Interviewer: A phenylalanine on one of the target's strands offers its aromatic ring to the binder, with further greasy side chains nearby. The target is a GGDEF domain-containing protein from a Nitrosopumilaceae archaeon.

Its sequence is: MILFKLNFHKNYSDAGIDDKLISEFLTFSVSAFPPSSNFFRVNDNSIAIILAEKLLRDVLPTVKGICDQVGVKKVWLDGMVEDFNINCGLVQFPEMGDKSGELLEKVTKAMSKAVETGPNTSALYESLQL

The starting design, a 93-residue minibinder, is: SDLYEMLEDLSRFFSNNRLTIGDDKESLMKLVKILMKIIKEVKEDDDDDDDDEKIKKLKYQLLTGLLMLEIVKMSNGDDDEEFDKLKEKAESL

Predicted complex (target, then binder):
């Protein structure tokens, strides 16, 4: 499971601008993932991706590529939006958990660790530190 | 069996609807129910094979469906007693 968070420098919550940004980001990123992947909008600024029967170590270069491309792309929605950054959490199942609620907690922790590292970063959940 | 055909039809439906699957909670609920029924039938026929790769694969697909429903519940923000009951039964398998 992959969780992207889009971090905006300004409040774009009016007139469906956040909806349009999510749609442009999906258009930008959807072809990078296998045809069997399913995409879910989570709140106003997040996207979840389910990749059945994939090892996330093999998907990490794709995720890093998306993060780097967002860092390079300076214009969104024909200049209505300044550049933004993203962070991404990843969790491998069933290896990192066999319950759906546990997996959601873990992917959220991985994403929060990427946020602490800096803009346009990703983190794979690992059994990090007692 | 008809359950395996229904599972295949649902899997094809989800592959054809990659961006809108979260809008179809009913099909996700049906997927989980079908997988639970298949797992129960396989366990009844093969009591001595705890390492059956078939059961492991079916449980992986079940976890995938439960995770999709968990994401839908989180996005909607509503209580979902039907899903909570289904999840409890599924996790007991």
């Amino acid at each position: 499971m992959i969780l992207f968070k889009l971090n905006f420098h300004k409040n774009y919550s009016d007139a469906g601008i956040d909806d349009k940004l999510i749609s442009e980001f999906l258009t930008f990123s959807v072809s990078a993932f296998p045809p069997s992947s399913n995409f879910f909008r989570v709140n106003d600024n997040s996207i979840a991706i389910i990749l059945a029967e994939k090892l996330l170590r093999d998907v990490l270069p794709t995720v890093k590529g998306i993060c780097d491309q967002v860092g390079v792309k300076k214009v969104w929605l024909d200049g209505m939006v300044e550049d933004f950054n993203i962070n991404c959490g990843l969790v491998q199942f069933p290896e990192m958990g066999d319950k759906s609620g546990e997996l959601l907690e873990k992917v959220t922790k991985a994403m929060s660790k990427a946020v602490e590292t800096g803009p346009n970063t990703s983190a794979l959940y690992e059994s990090l530190q007692l | 069996s008809d359950l395996y055909e229904m599972l295949e039809d649902l899997s094809r439906f989800f592959s054809n609807n990659r961006l809108t699957i979260g809008d179809d909670k009913e099909s996700l609920m049906k997927l989980v129910k079908i997988l639970m029924k298949i797992i129960k039938e396989v366990k009844e026929d093969d009591d001595d094979d705890d390492d059956d790769e078939k059961i492991k694969k079916l449980k992986y697909q079940l976890l995938t469906g439960l995770l999709m429903l968990e994401i839908v519940k989180m996005s909607n923000g509503d209580d979902d007693e039907e899903f909570d009951k289904l999840k409890e039964k599924a996790e007991s398998l």

How do the two meet?

Designer: Every structure and binding outcome here comes from computation, not experiment. The binder's third helix lies across that ring, the target's F40, and reaches its I50, F93 and L103. A binder loop runs beside the target's N38 and F39. Each design edits the parent, the best binder so far.

Interviewer: Is T20R+I21T+I71M an improvement over the start?

Designer: Yes, a predicted improvement. The binder's position 20 previously made no lasting contact. As arginine, it hydrogen-bonds to the target's N38, lies against F40 and pairs backbones with F39, while position 21 lets go. In the third helix, flexible M71 keeps isoleucine's partners and adds the target's V42. Either change could help, and all three edits carry forward.

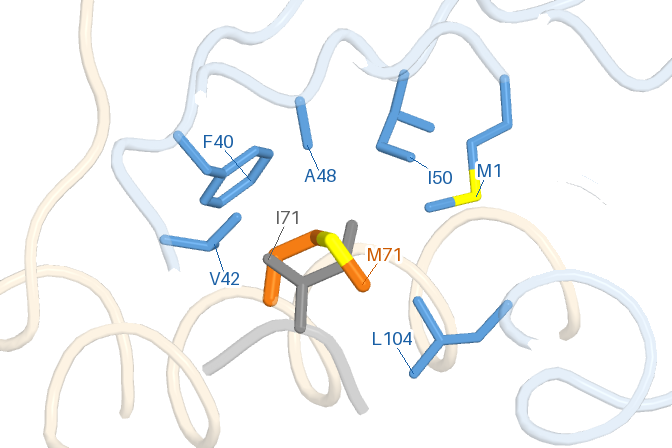
I71M among the target's M1, F40, V42, A48 and I50, with the old side chain gray, the new one orange and target residues blue. In every panel, a dashed line is a polar contact in that particular model; the description keeps to bonds found in a majority of the models.

Interviewer: If we make F14Y+L63V+M68E, do we lose affinity?

Designer: Yes, predicted affinity falls sharply. Shortening the binder's L63 gives up the target's P94, K99 and L103. E68 hydrogen-bonds to the target's N38 but puts a charge beside greasy F40 and I50, which is probably costly. The binder's Y14 also loses its backbone bond to N38.

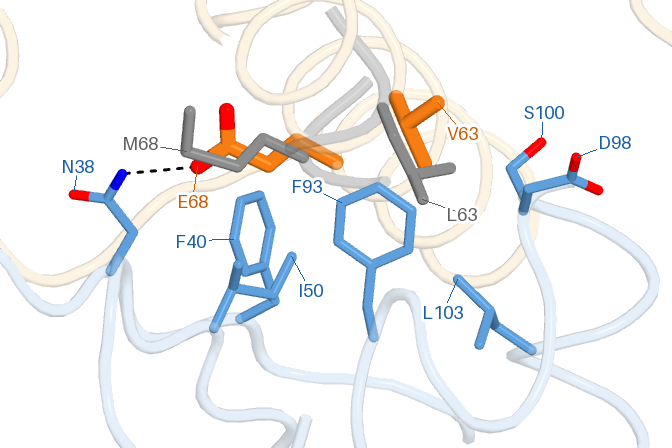
L63V and M68E with the target's N38, F40, I50, F93 and L103.

Interviewer: Is N17S+L19V+L66A+K87E a poorer binder than the parent?

Designer: Yes, it is predicted to be poorer. Both loop residues shrink: S17 loses the target's F33 and P35, and V19 loses F40. The binder's position 66 stays peripheral, and its E87 gains a hydrogen bond to the target's S100 as its E70 loses one. The thinner loop contact may be the cost.

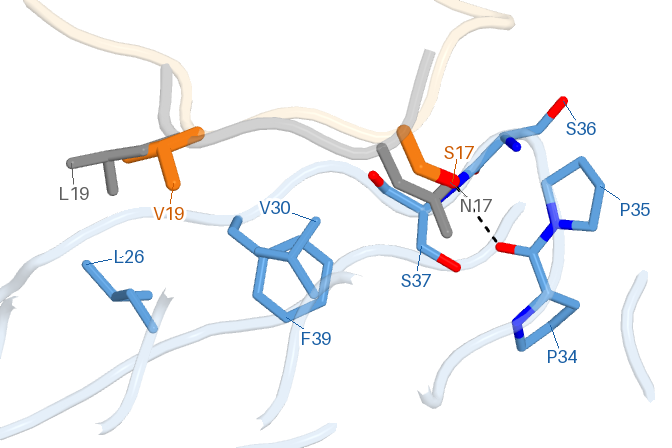
N17S and L19V beside the target's L26, P34, P35, S37 and F39.

Interviewer: Would R18L+T64L+M68L+E91D make the complex more or less stable?

Designer: Much less stable, in the model. The binder's positions 64, 68 and 91 keep much the same contacts. The visible damage is around the loop, where L18 no longer pairs with the target's F39 backbone, and the binder's S15 and N17 lose bonds to the target's S36 and P34.

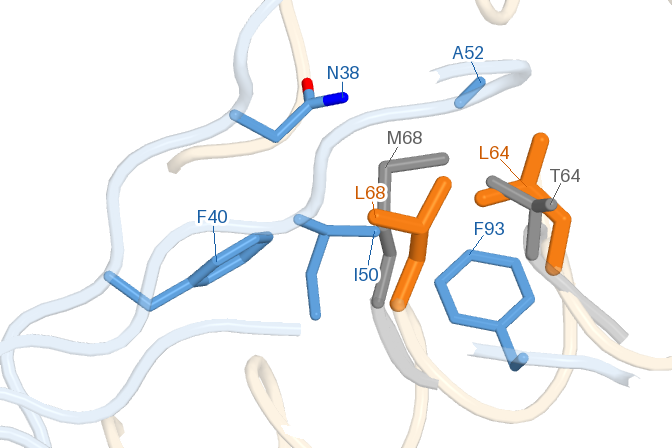
M68L and T64L near the target's N38, F40, I50, A52 and F93.

Interviewer: Is R20H+T64L+V72M predicted to improve on the parent?

Designer: No, it is a step backward. The binder's H20 keeps arginine's hydrogen bonds and adds backbone pairing with the target's R41. L64 settles against the target's A52 and F93, and M72 stays on F40. Yet the binder's S15, N17 and L19 each lose a contact, so the loop's rearrangement may cancel those gains.

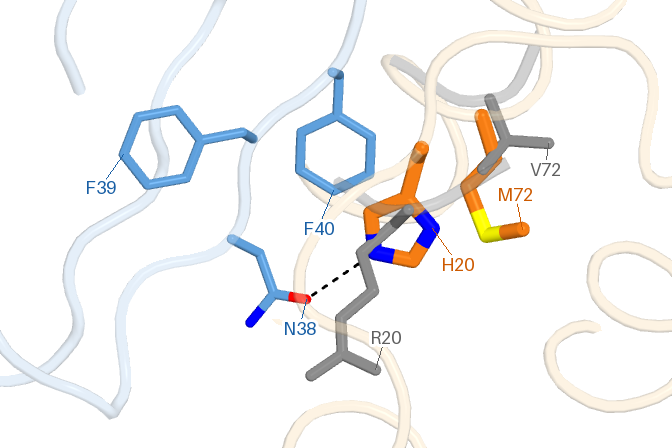
R20H and V72M beside the target's N38, F39 and F40.

Interviewer: Is F14L+L67E+K87S an improvement?

Designer: No, it is a large predicted step backward, and the binder cannot be placed reliably. In the parent, its L67 nestles against the target's F93, S100 and L103. Burying glutamate there would strip water from a charge, a likely penalty, though the edits in the first and fourth helices may contribute.

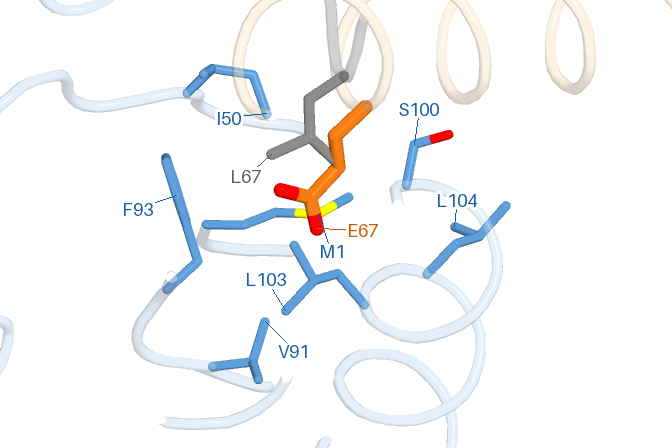
L67E laid onto the parent's pose, near the target's I50, F93, S100 and L103.

Interviewer: Do we lose affinity with L19Q+Y60F+M71E?

Designer: Yes, heavily, by prediction, and no trustworthy arrangement emerges. The parent's M71 sits among the target's M1, F40, V42, A48 and I50, a hydrophobic patch ill suited to glutamate. Q19 also makes a greasy loop contact polar, and F60 lacks tyrosine's hydroxyl, so the blame may be shared.

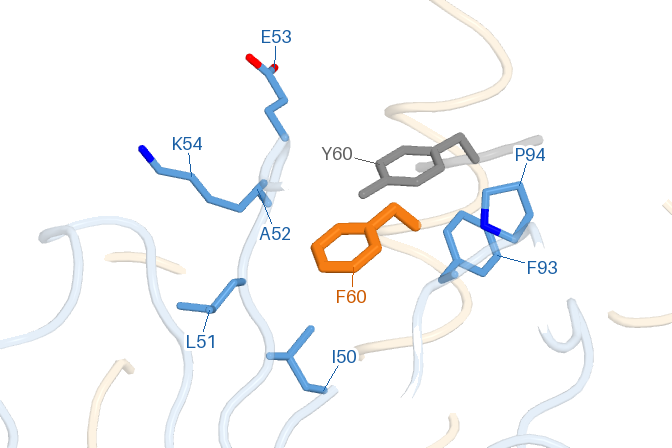
Y60F near the target's A52, E53, F93 and P94.

Interviewer: Is F14W+K87N+E91R a poorer binder?

Designer: Yes, far poorer in the prediction. The binder's W14 keeps the backbone bond to the target's N38, and N87 remains marginal. R91 leaves the target's K99, plausibly because like charges repel, and the binder's E70 loses its bond to S100. These modest changes do not fully explain the drop.

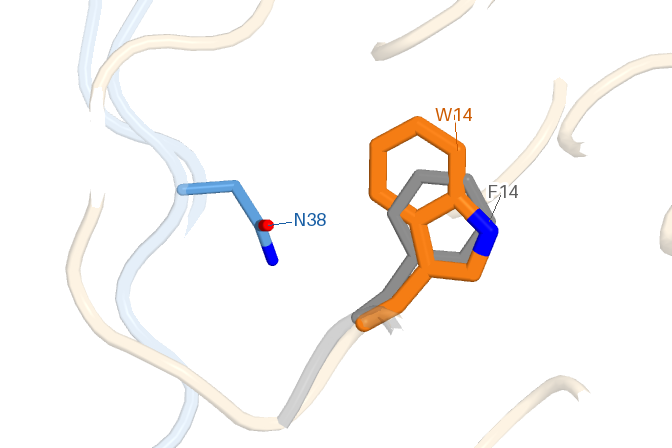
F14W beside the target's N38.

Interviewer: With R18L+L67K+M68Y+K87Y, is the complex more or less stable?

Designer: It is computed to be much less stable, with no dependable binding position. K67 brings a positive charge where the parent's leucine meets the target's F93 and L103, suggesting that neither charge suits this spot. The bulky Y68 could also crowd the target's F40 and I50, and the other edits cannot be cleared.

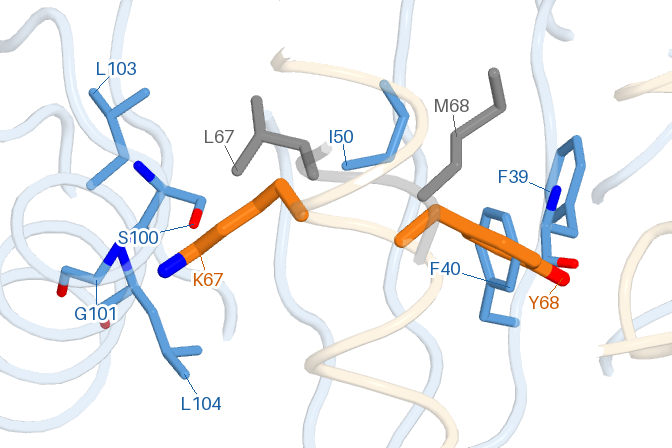
L67K and M68Y laid onto the parent's pose, near the target's F40, I50, S100 and L103.

Interviewer: Should we expect R20T+M74I+K87H to improve on the parent?

Designer: No, expect a large step backward. The binder's T20 keeps the hydrogen bonds to the target's N38 and F39 but rests less on N38. I74 still meets the target's V42 and L104, while H87 bonds to S100 in place of the binder's E70. The contacts change too little to explain the result.

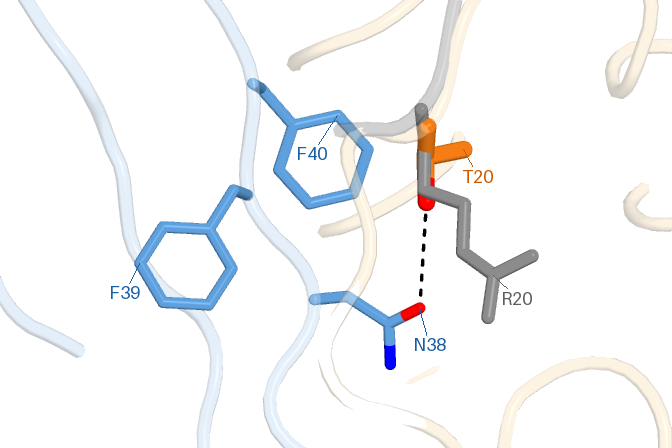
R20T beside the target's N38, F39 and F40.

Interviewer: Is R20K+L67E+E70I an improvement?

Designer: No, it is predicted to be far worse, and the model cannot settle on a complex. K20 preserves the loop's charge, but I70 cannot make glutamate's side-chain bond to the target's S100. E67 again faces hydrophobic target residues, and its recurrence with different companions makes it the main suspect.

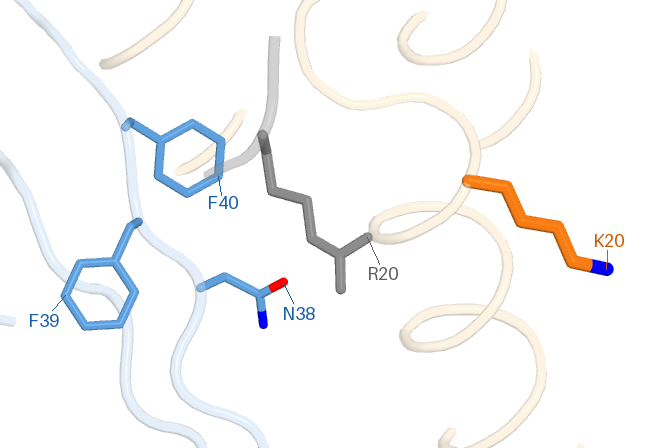
R20K laid onto the parent's pose, beside the target's N38, F39 and F40.

Interviewer: If we make R18F+R20F+M74Y, do we lose affinity?

Designer: Yes, modelled affinity falls. The binder's F20 still lies against the target's N38 and F40, but its ring cannot hydrogen-bond to N38. F18 loses backbone pairing with the target's F39. Y74 keeps methionine's partners, although the neighboring S75 loses its bond to the target's R41. Aromatic bulk seems a poor trade for these polar links.

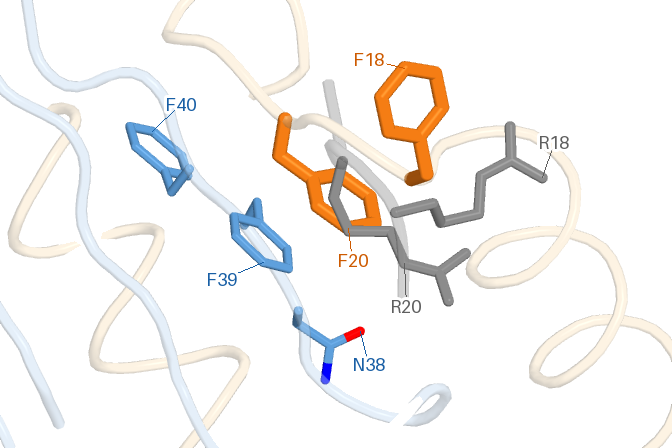
R20F and R18F beside the target's N38, F39 and F40.

Interviewer: Is S15E+L63V+L67F+E70G a poorer binder?

Designer: Yes, much poorer as modelled, and the binder sits differently. Its F67 leaves the target's F93 and reaches M1, L104 and V107, while V63 covers less than leucine did. E15 and G70 lose hydrogen bonds to the target's S36 and S100, respectively. Changing side-chain sizes along the helix may unseat it.

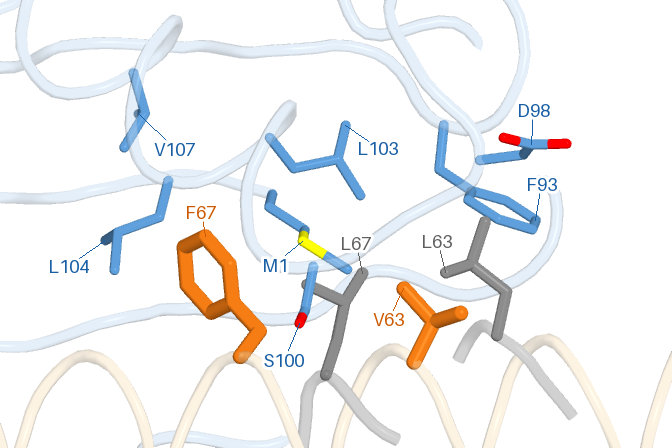
L63V and L67F among the target's M1, F93, L103, L104 and V107.

Interviewer: Would Y60L+L63I+L66F+E70D make the complex more or less stable?

Designer: Less stable, the prediction says. The binder's L60 loses the hydrogen bond to the target's E53 backbone, and I63 loses P94, K99 and L103. F66 finds no partner, while D70 retains the bond to the target's S100. Isoleucine matches leucine in size, so shape probably matters at 63.

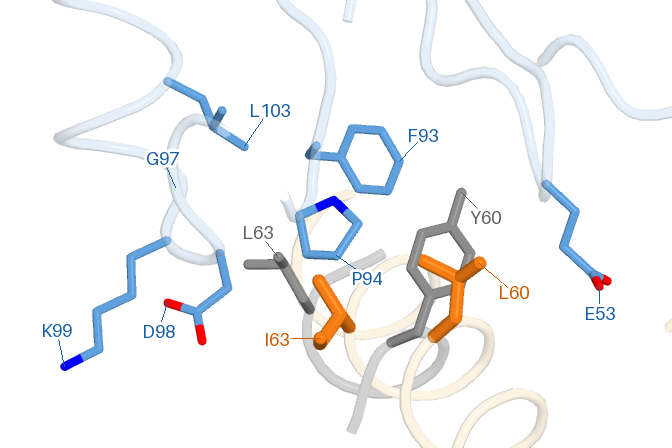
L63I and Y60L near the target's E53, F93, P94, K99 and L103.

Interviewer: Is S15T+R18L+L67M predicted to improve on the parent?

Designer: No, it is a large step backward. The binder's M67 keeps leucine's partners and adds the target's L104. L18 retains backbone pairing with F39 this time, so that bond does not require arginine. However, T15 loses its bond to the target's S36, and the binder's N17, R20 and Y60 shed contacts. No single cause stands out.

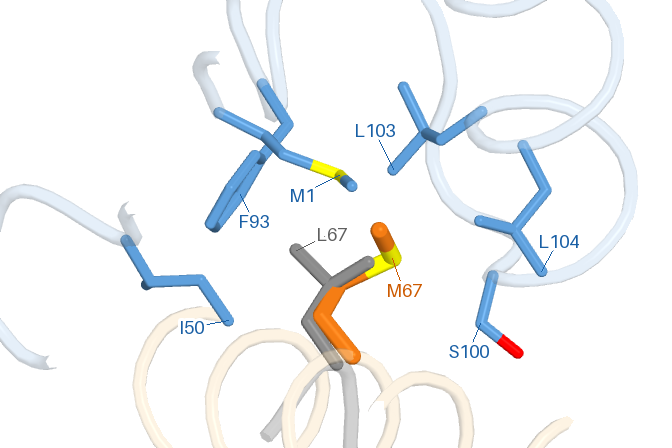
L67M among the target's F93, S100, L103 and L104.

Interviewer: Is S15Y+L19I+G22P+M74L an improvement?

Designer: Yes, a predicted improvement, and all four edits enter the parent. The binder's Y15 leans on the target's S36 instead of hydrogen-bonding to it. I19 trades the target's L26, F39 and F40 for V30, and L74 keeps V42 and L104. P22 stays off the target but may stiffen the start of the second helix. The contacts alone do not explain the gain.

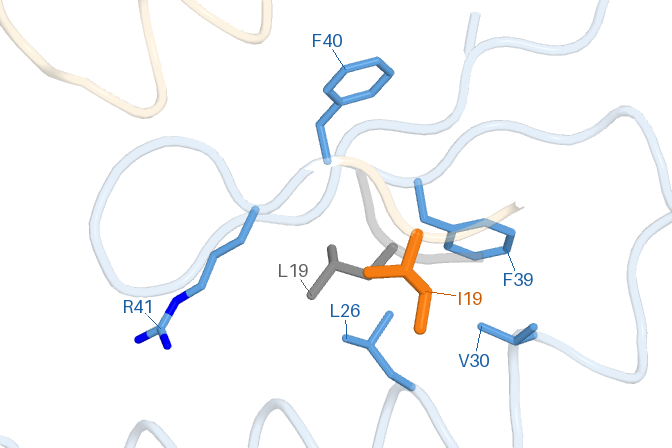
L19I near the target's L26, V30, F39 and F40.

Interviewer: Do we lose affinity with Y60F+L63F+L74V+E91Q?

Designer: Yes, the computed loss is large. Without a hydroxyl, the binder's F60 loses the bond to the target's E53. F63 reaches the target's S100 but leaves P94. Short V74 loses V42 and only grazes L104, and neutral Q91 largely releases the target's K99. Several footholds seem to loosen together.

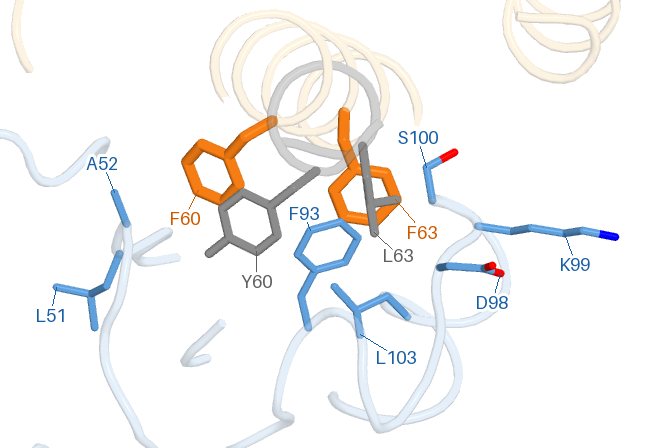
L63F and Y60F near the target's A52, F93, K99, S100 and L103.

Interviewer: Is F14V+R18G+T64F+L67F a poorer binder?

Designer: Yes, far poorer by prediction, with no credible placement. The parent's R18 now hydrogen-bonds to the backbone of the target's V30 and F33, and glycine has no side chain to offer. Rings at the binder's 64 and 67 may also crowd the target's I50 and F93. Its F14 made only faint contact, though it could support the fold.

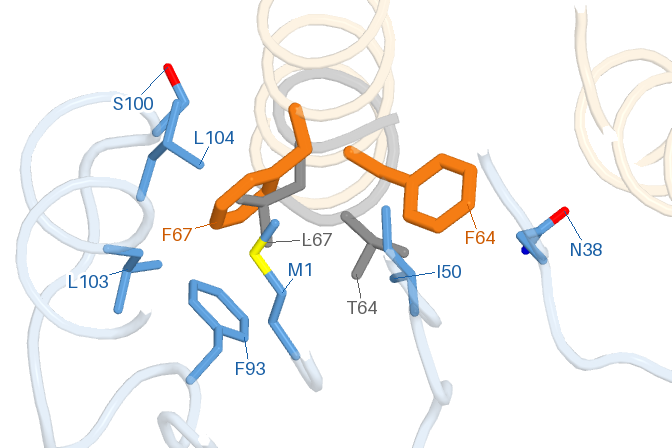
L67F and T64F near the target's I50, F93, S100 and L103.

Interviewer: Which design comes out best overall?

Designer: The one combining T20R+I21T+I71M with S15Y+L19I+G22P+M74L. Its interface is confidently modelled, and it is predicted to bind better than the start.

Its sequence is: SDLYEMLEDLSRFFYNNRIRTPDDKESLMKLVKILMKIIKEVKEDDDDDDDDEKIKKLKYQLLTGLLMLEMVKLSNGDDDEEFDKLKEKAESL

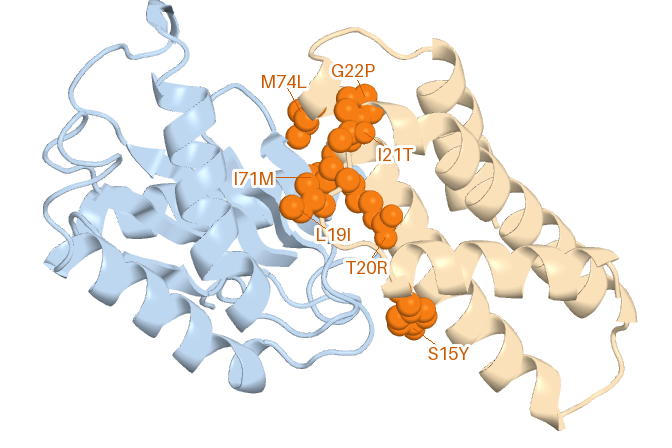
The whole final complex, with the target pale blue, the binder pale orange and side chains that differ from the start as orange spheres.

Interviewer: What does this target want from a binder?

Designer: The predictions favor a hydrophobic third helix, with leucines at 63 and 67 against the target's F93 and L103, methionines at 68 and 71 over F40 and I50, V72 beside F40, and leucine at 74 against V42 and L104. Around that core, they favor the binder's Y60 bonding to the target's E53, E70 to S100 and S75 to R41, with E91 beside K99. In the loop, they favor arginines at 18 and 20, pairing backbones with the target's F39, and a hydrophobic residue at 19.

They disfavor charges at the binder's 67, 68 and 71, shorter, beta-branched or aromatic replacements at 63, a ring at 67, and loss of the hydroxyl at 60. Because the edits always come in groups, each preference is an inference.